The target was leucine-rich repeat-containing protein 51 from teleost fish, possibly represented here by a single domain. Its site lay across a set of strands and the loops flanking them, a surface mixing aromatic and charged side chains.

Target sequence: MYGAPVDLSFKCLSSMTDALTEEPNQGLRPLKRNAEKKFCSRSLRLNNNIITDLSGFNDMVSAFLSEPSQLAWVDLSFNDISHIDPVLVELKELRVLYLHGNSICNLSEVDKLGALPFLHTLTLHGNTMENEGSNRGYVIAALPHLKKLDFSAVTRQERIMAQVWHRHGNLGKNTRKNQDN

The starting design was a 64-residue helical minibinder: PSLPERLVAEHEAFAAENDLDAQYRFVYGKIEEYEGKSADAVAALNKLVAVLHELNIKEVLGEN

All structures and effects on binding were computed, and none was measured experimentally. Below, target residues are labelled as such, and all others belong to the binder.

In the starting model, helix 2 placed Asp21, Tyr24, Arg25 and Tyr28 around target Phe151. Helix 3 ran from target Phe10 past target Arg45 and Trp73 to target Arg29 and Arg42. Each trial altered the current lead, initially this design, and was compared with it.

Trial 1 combined Ala16Lys with Tyr24Met, and predicted binding improved. Position 16, in helix 1, had no lasting target contact as either residue. In helix 2, Met24 kept the tyrosine's contact with target Phe151 and also reached target Tyr98, as a flexible, nonpolar chain might. Arg25 gained a hydrogen bond to the backbone of target Asp150. Neither change could be credited alone, and both entered the current lead.

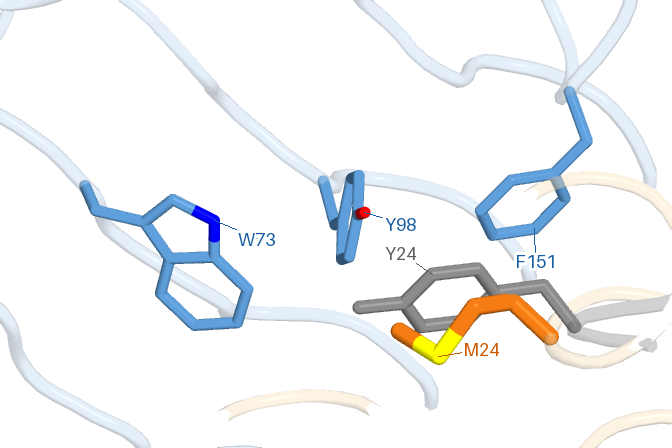
Tyr24Met with target Trp73, Tyr98 and Phe151; in the close-ups, old side chains are gray, new ones orange and target residues blue. Each close-up shows one of several predicted models, with close polar atoms joined by dashes; the text goes by what most predictions agree on, which may be fewer bonds.

Trial 2, Gly62Leu, left predicted affinity about level. Neither residue at this position in the C-terminal loop engaged the target consistently, so the added hydrophobic group apparently found nothing to bury against. Glycine was retained.

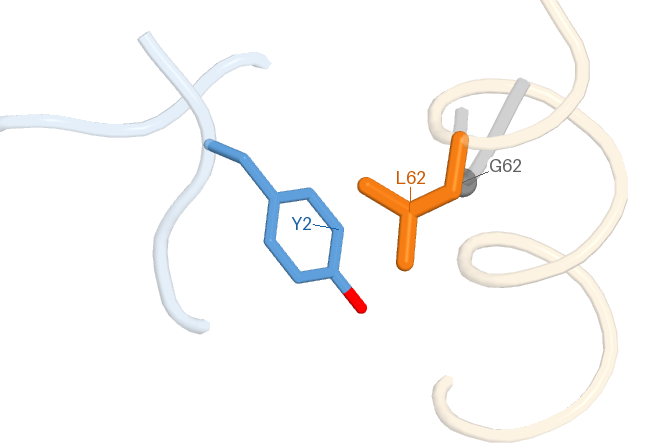
Gly62Leu with target Tyr2.

Trial 3 evaluated Glu54Tyr, and the prediction was strongly unfavorable. In helix 3, Glu54 had rested against target Leu28 and formed a salt bridge with target Arg29. The variant could not be placed reliably on the target, so its contacts were unknown. Replacing the charge partner of an arginine with a bulky, neutral ring was a plausible cause.

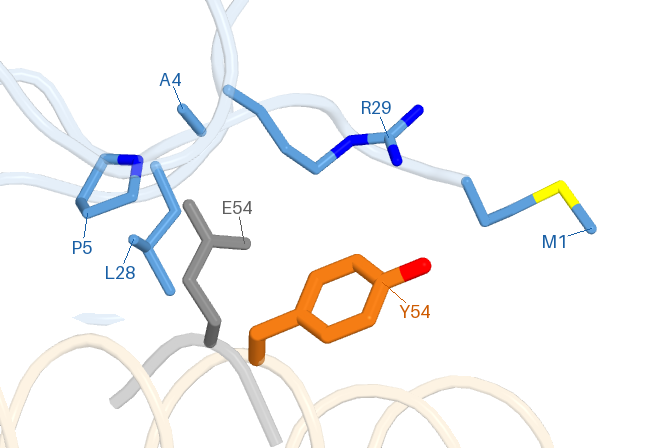
Glu54Tyr with target Pro5, Leu28 and Arg29.

In trial 4, Leu61Arg made the binder's modelled hold much weaker. Leu61, late in helix 3, had lain against target Tyr2 and Arg42, and no dependable binding mode emerged for the variant. The change probably sacrificed nonpolar packing while bringing a positive charge close to a target arginine.

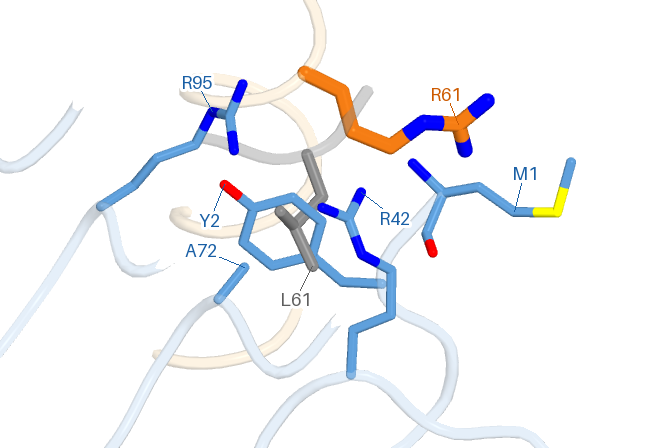
Leu61Arg with target Tyr2, Arg42 and Arg95.

With Val49Glu in trial 5, predicted binding deteriorated sharply. Val49, in helix 3, had contacted target Arg45, and the variant's placement was too uncertain to interpret. A glutamate might seem a natural partner for arginine, but the valine may have occupied a snug space where a longer, charged side chain was costly to bury.

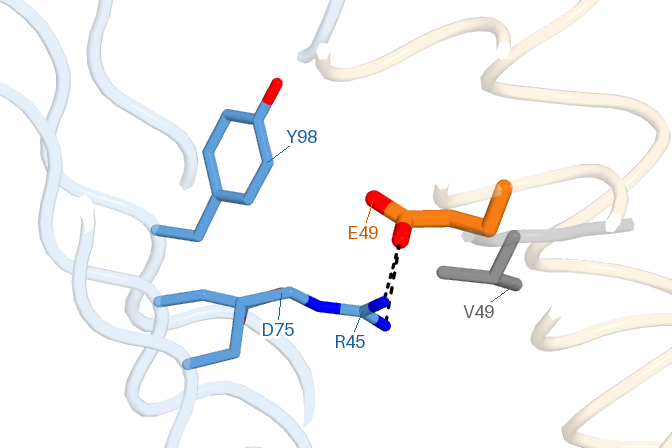
Val49Glu with target Arg45, Asp75 and Tyr98.

Trial 6, Asn56Asp, produced a large gain in predicted affinity. In helix 3, Asn56 had hydrogen-bonded to target Tyr98, whereas Asp56 bonded to both target Tyr98 and Trp73. A carboxylate accepts hydrogen bonds through both oxygens, which likely suited the neighboring hydroxyl and indole NH donors.

The binder also shifted. Tyr28 exchanged its hydrogen bond to target Asp75 for one to target His100, His53 met target Tyr98, and Lys58 met target Arg29. The Arg25 bond to target Asp150 and the Glu32 contact with target Phe78 disappeared. This variant became the current lead.

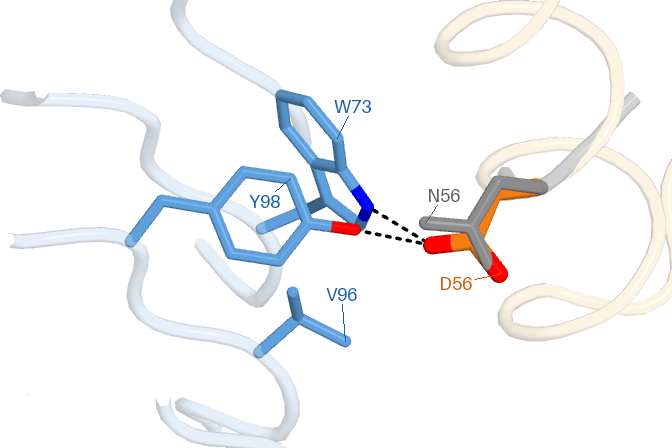
Asn56Asp with target Trp73, Val96 and Tyr98.

Trial 7 tested Asp21Ser, and the computed effect was neutral. Asp21, in helix 2, had touched target Phe151 and formed a salt bridge with target Lys148, whereas serine kept only the phenylalanine contact. The bridge apparently contributed little, as is common for ion pairs exposed to water. Aspartate stayed in the lead.

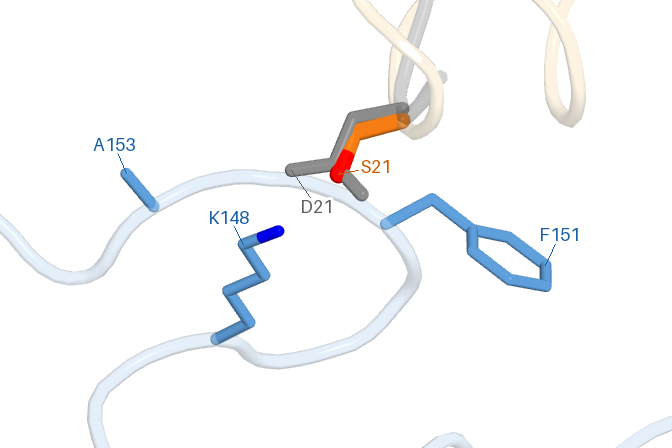
Asp21Ser with target Lys148, Phe151 and Ala153.

In trial 8, Asp56Tyr and Glu63His together left the predicted hold far weaker. Tyr56 leaned against target Trp73 and hydrogen-bonded to target Lys148, giving up the aspartate's bonds to target Trp73 and Tyr98. In the terminal loop, His63 lost the glutamate's salt bridge to target Arg29 and its contacts with target Tyr2 and Gly3. The binder moved, and Arg25 lost its bond to the backbone of target Phe151. The earlier result at position 56 made that change the likelier cause, although it was not isolated.

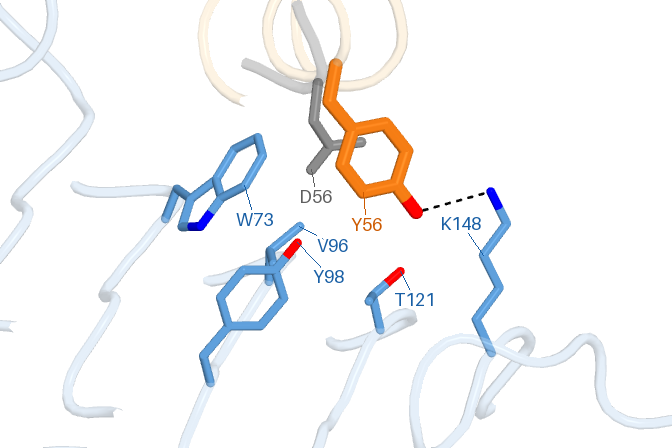
Asp56Tyr with target Trp73, Tyr98 and Lys148.

Trial 9 paired Arg25Met with Glu54Tyr, and modelled binding deteriorated markedly. Met25 still touched target Phe151 but could not donate a hydrogen bond to its backbone. Tyr54 lay against target Arg29, without the glutamate's salt bridge, its contacts with target Pro5 and Leu28, or its bond to that leucine's backbone. As the binder shifted, Asp56 lost its bond to target Tyr98. Glu54Tyr had already been damaging alone, so the methionine's share could not be judged here.

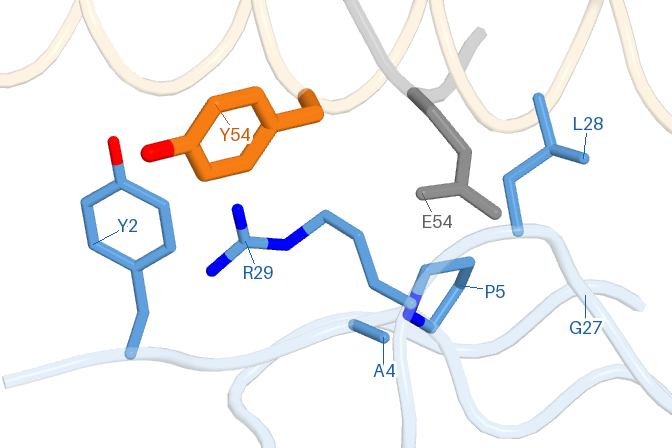
Glu54Tyr with target Pro5, Leu28 and Arg29.

Trial 10, Val60Ala, gave roughly equal predicted affinity. Val60, near the end of helix 3, had nestled against target Arg95, Val96 and His120. Alanine gave up this packing but hydrogen-bonded to target Arg95 through its backbone, and His53 gained a bond to target Asp75. Either the new bonds compensated or the packing mattered little. The lead kept valine.

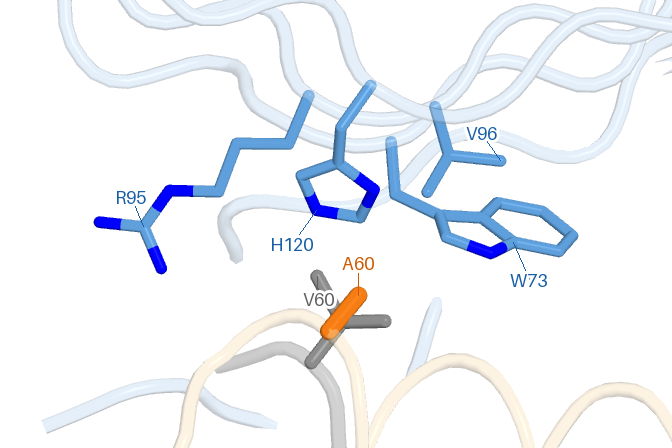
Val60Ala with target Arg95, Val96 and His120.

Trial 11 evaluated Glu54Ile with Lys58Gln, and the computed result was highly unfavorable. Ile54 contacted target Ala4 in place of the glutamate's partners, target Pro5, Leu28 and Arg29. One helical turn along, Gln58 lost the lysine's contact with target Arg29, and elsewhere His53 lost a hydrogen bond to target Arg45. The changes were not separated, but the result fitted a need for negative charge at position 54.

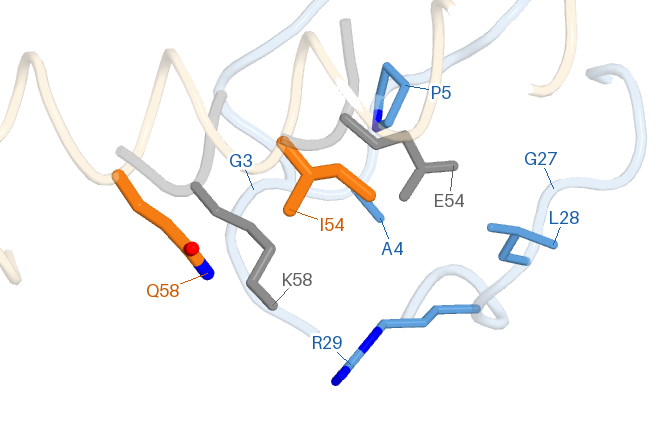
Glu54Ile and Lys58Gln with target Ala4, Pro5, Leu28 and Arg29.

In trial 12, Leu61Glu greatly weakened the predicted hold. The leucine had rested against target Arg42, while the glutamate instead touched and hydrogen-bonded to target Tyr2. The binder shifted, parting Glu54 from target Pro5 and Lys58 from target Arg29. Since both charges had now fared poorly at position 61, loss of nonpolar packing explained the results better than repulsion alone.

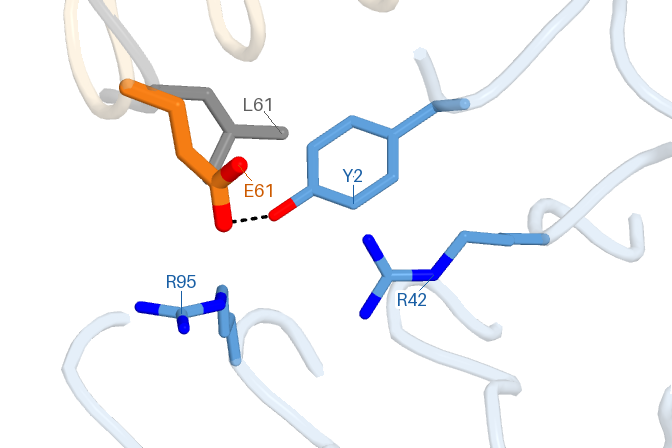
Leu61Glu with target Tyr2, Arg42 and Arg95, the old binder overlaid on the new pose.

With Arg25Met alone in trial 13, predicted binding fell steeply. Methionine again preserved contact with target Phe151 but lacked the hydrogen bond to its backbone, and Tyr28 lost its bond to target His100. This suggested that a greasy chain of similar reach was insufficient, and that the arginine's guanidinium group helped fasten helix 2 to this target loop.

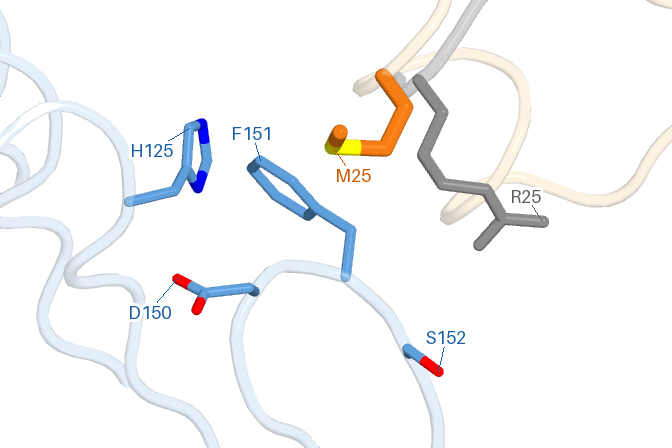
Arg25Met with target Asp150, Phe151 and Ser152.

Trial 14, Asn46Gln, brought a loss of predicted affinity. Both residues at this helix 3 position lay against target Phe10. The extra methylene may have fitted less well, but the contacts did not explain the decline.

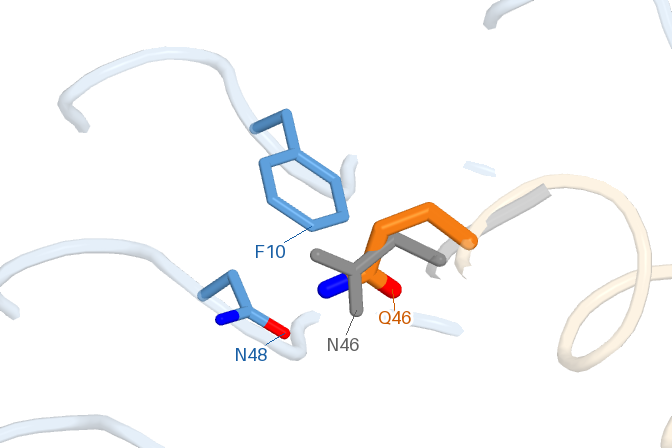
Asn46Gln with target Phe10 and Asn48.

Trial 15 tested Asp56Glu with Glu63Asp, and the prediction was neutral. Glu56 maintained the hydrogen bonds to target Trp73 and Tyr98, suggesting that the carboxylate mattered more than chain length. Asp63 only grazed target Met1 and Tyr2 and lost the salt bridge to target Arg29. That bridge therefore seemed dispensable, as did the Tyr28 bond to target His100, which also vanished. Neither change was adopted.

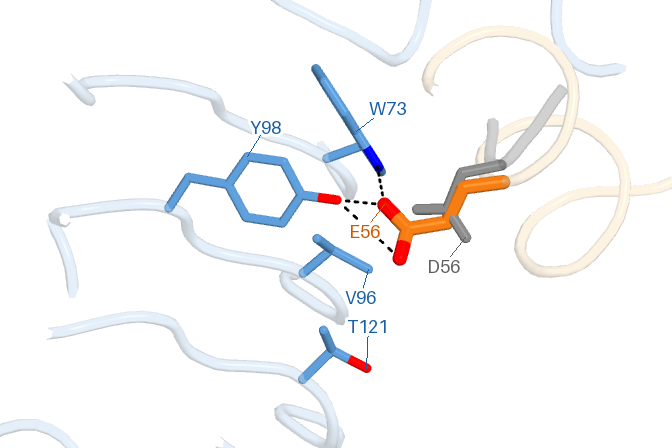
Asp56Glu with target Trp73, Val96 and Tyr98.

In trial 16, Glu54Asp with Lys58Glu left the modelled hold essentially unchanged. Asp54 kept the contact with target Leu28 and the salt bridge to target Arg29, though not the backbone bond or the contact with target Pro5. Both Glu58 and Glu63 were left without an interaction with target Arg29. Set against the tyrosine and isoleucine variants, this pointed to the acid at position 54 as that arginine's important partner. The lead was unaltered.

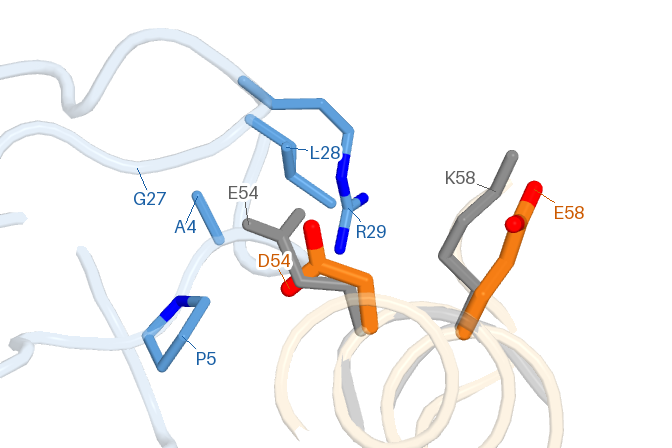
Glu54Asp and Lys58Glu with target Pro5, Leu28 and Arg29.

Trial 17 restored the starting residue with Met24Tyr, and predicted binding improved. Both side chains contacted target Phe151, so local contacts did not account for the gain, although a rigid ring may have fitted better. Elsewhere, Asp56 settled against target Trp73, and His53 traded contact with target Tyr98 for a hydrogen bond to target Asp75. Glu54 drew away from target Pro5, and Val60 from target His120.

The variant became the current lead. The result suggested that the gain in trial 1 had come from Ala16Lys, or that the preference at position 24 had changed after Asn56Asp.

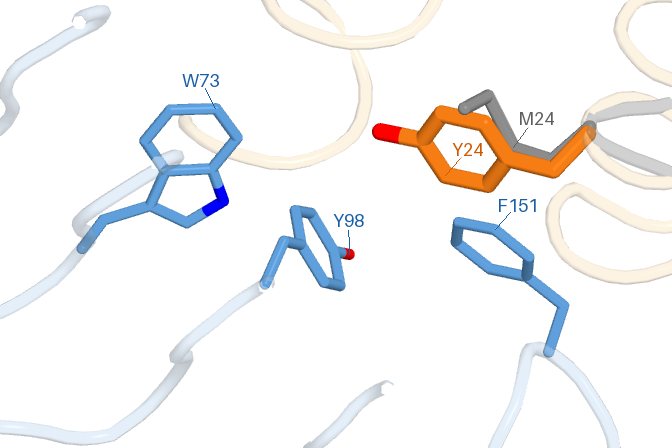
Met24Tyr with target Trp73, Tyr98 and Phe151.

Trial 18, Val51Phe with His53Phe, caused a large loss of predicted affinity. Both positions lay in helix 3. Phe51 merely brushed target Leu28, against which the valine had fitted. Phe53 contacted target Pro5, Ser43 and Trp73 but could not reproduce the histidine's hydrogen bonds to target Arg45 and Asp75. Asp56 also lost its bonds to target Trp73 and Tyr98. Disruption of this polar network was a likely cause, though the two changes were not tested separately.

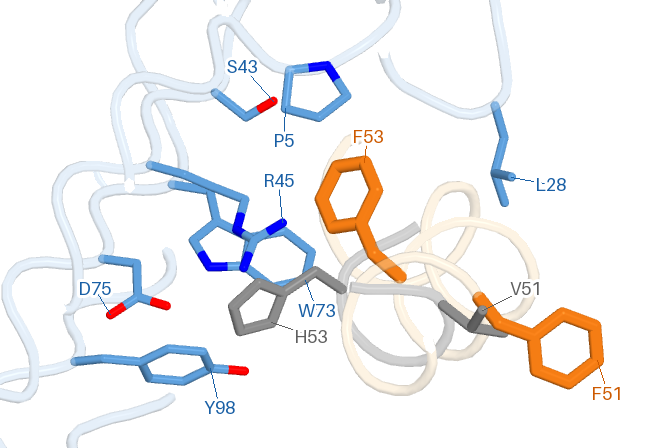
Val51Phe and His53Phe with target Leu28, Arg45, Trp73 and Asp75.

The best design overall came from trial 17. It differed from the start only by Ala16Lys and Asn56Asp, had a confidently modelled interface, and was predicted to bind far better.

Final sequence: PSLPERLVAEHEAFAKENDLDAQYRFVYGKIEEYEGKSADAVAALNKLVAVLHELDIKEVLGEN

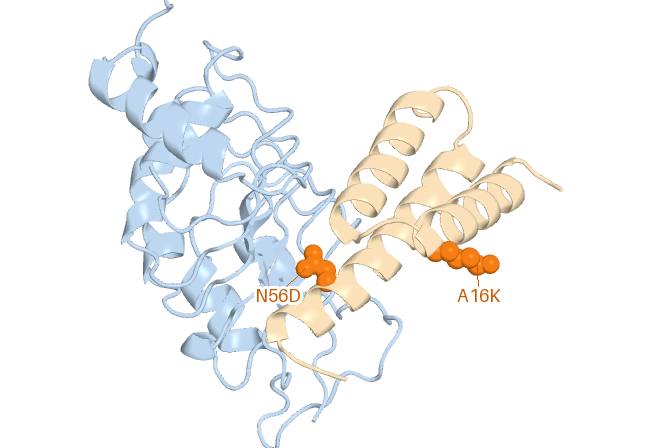
The final complex, with the target pale blue, the binder pale orange and side chains differing from the start shown as orange spheres.

Overall, the predictions favored a binder anchored by a few well-placed polar groups. These were a carboxylate at position 56 for target Trp73 and Tyr98, another at position 54 for target Arg29, and Arg25 for the backbone of target Phe151. Aspartate and glutamate both appeared acceptable at the two acidic positions. His53, bridging target Arg45 and Asp75, probably belonged to this group, though it was changed only in combination.

Around these anchors, the predictions favored nonpolar Val49 and Leu61, the shorter amide Asn46 beside target Phe10 and, once Asp56 was present, Tyr24 against target Phe151. Tyr28 and Ile57 also lined the interface but were never varied. Positions 21, 60 and 62 tolerated the changes tried, as did 58 and 63 within acidic pairs of changes. The changes to avoid, by these predictions, were introducing charge at positions 49 or 61 and exchanging a polar anchor for an aromatic or aliphatic side chain, even one that still touched the target.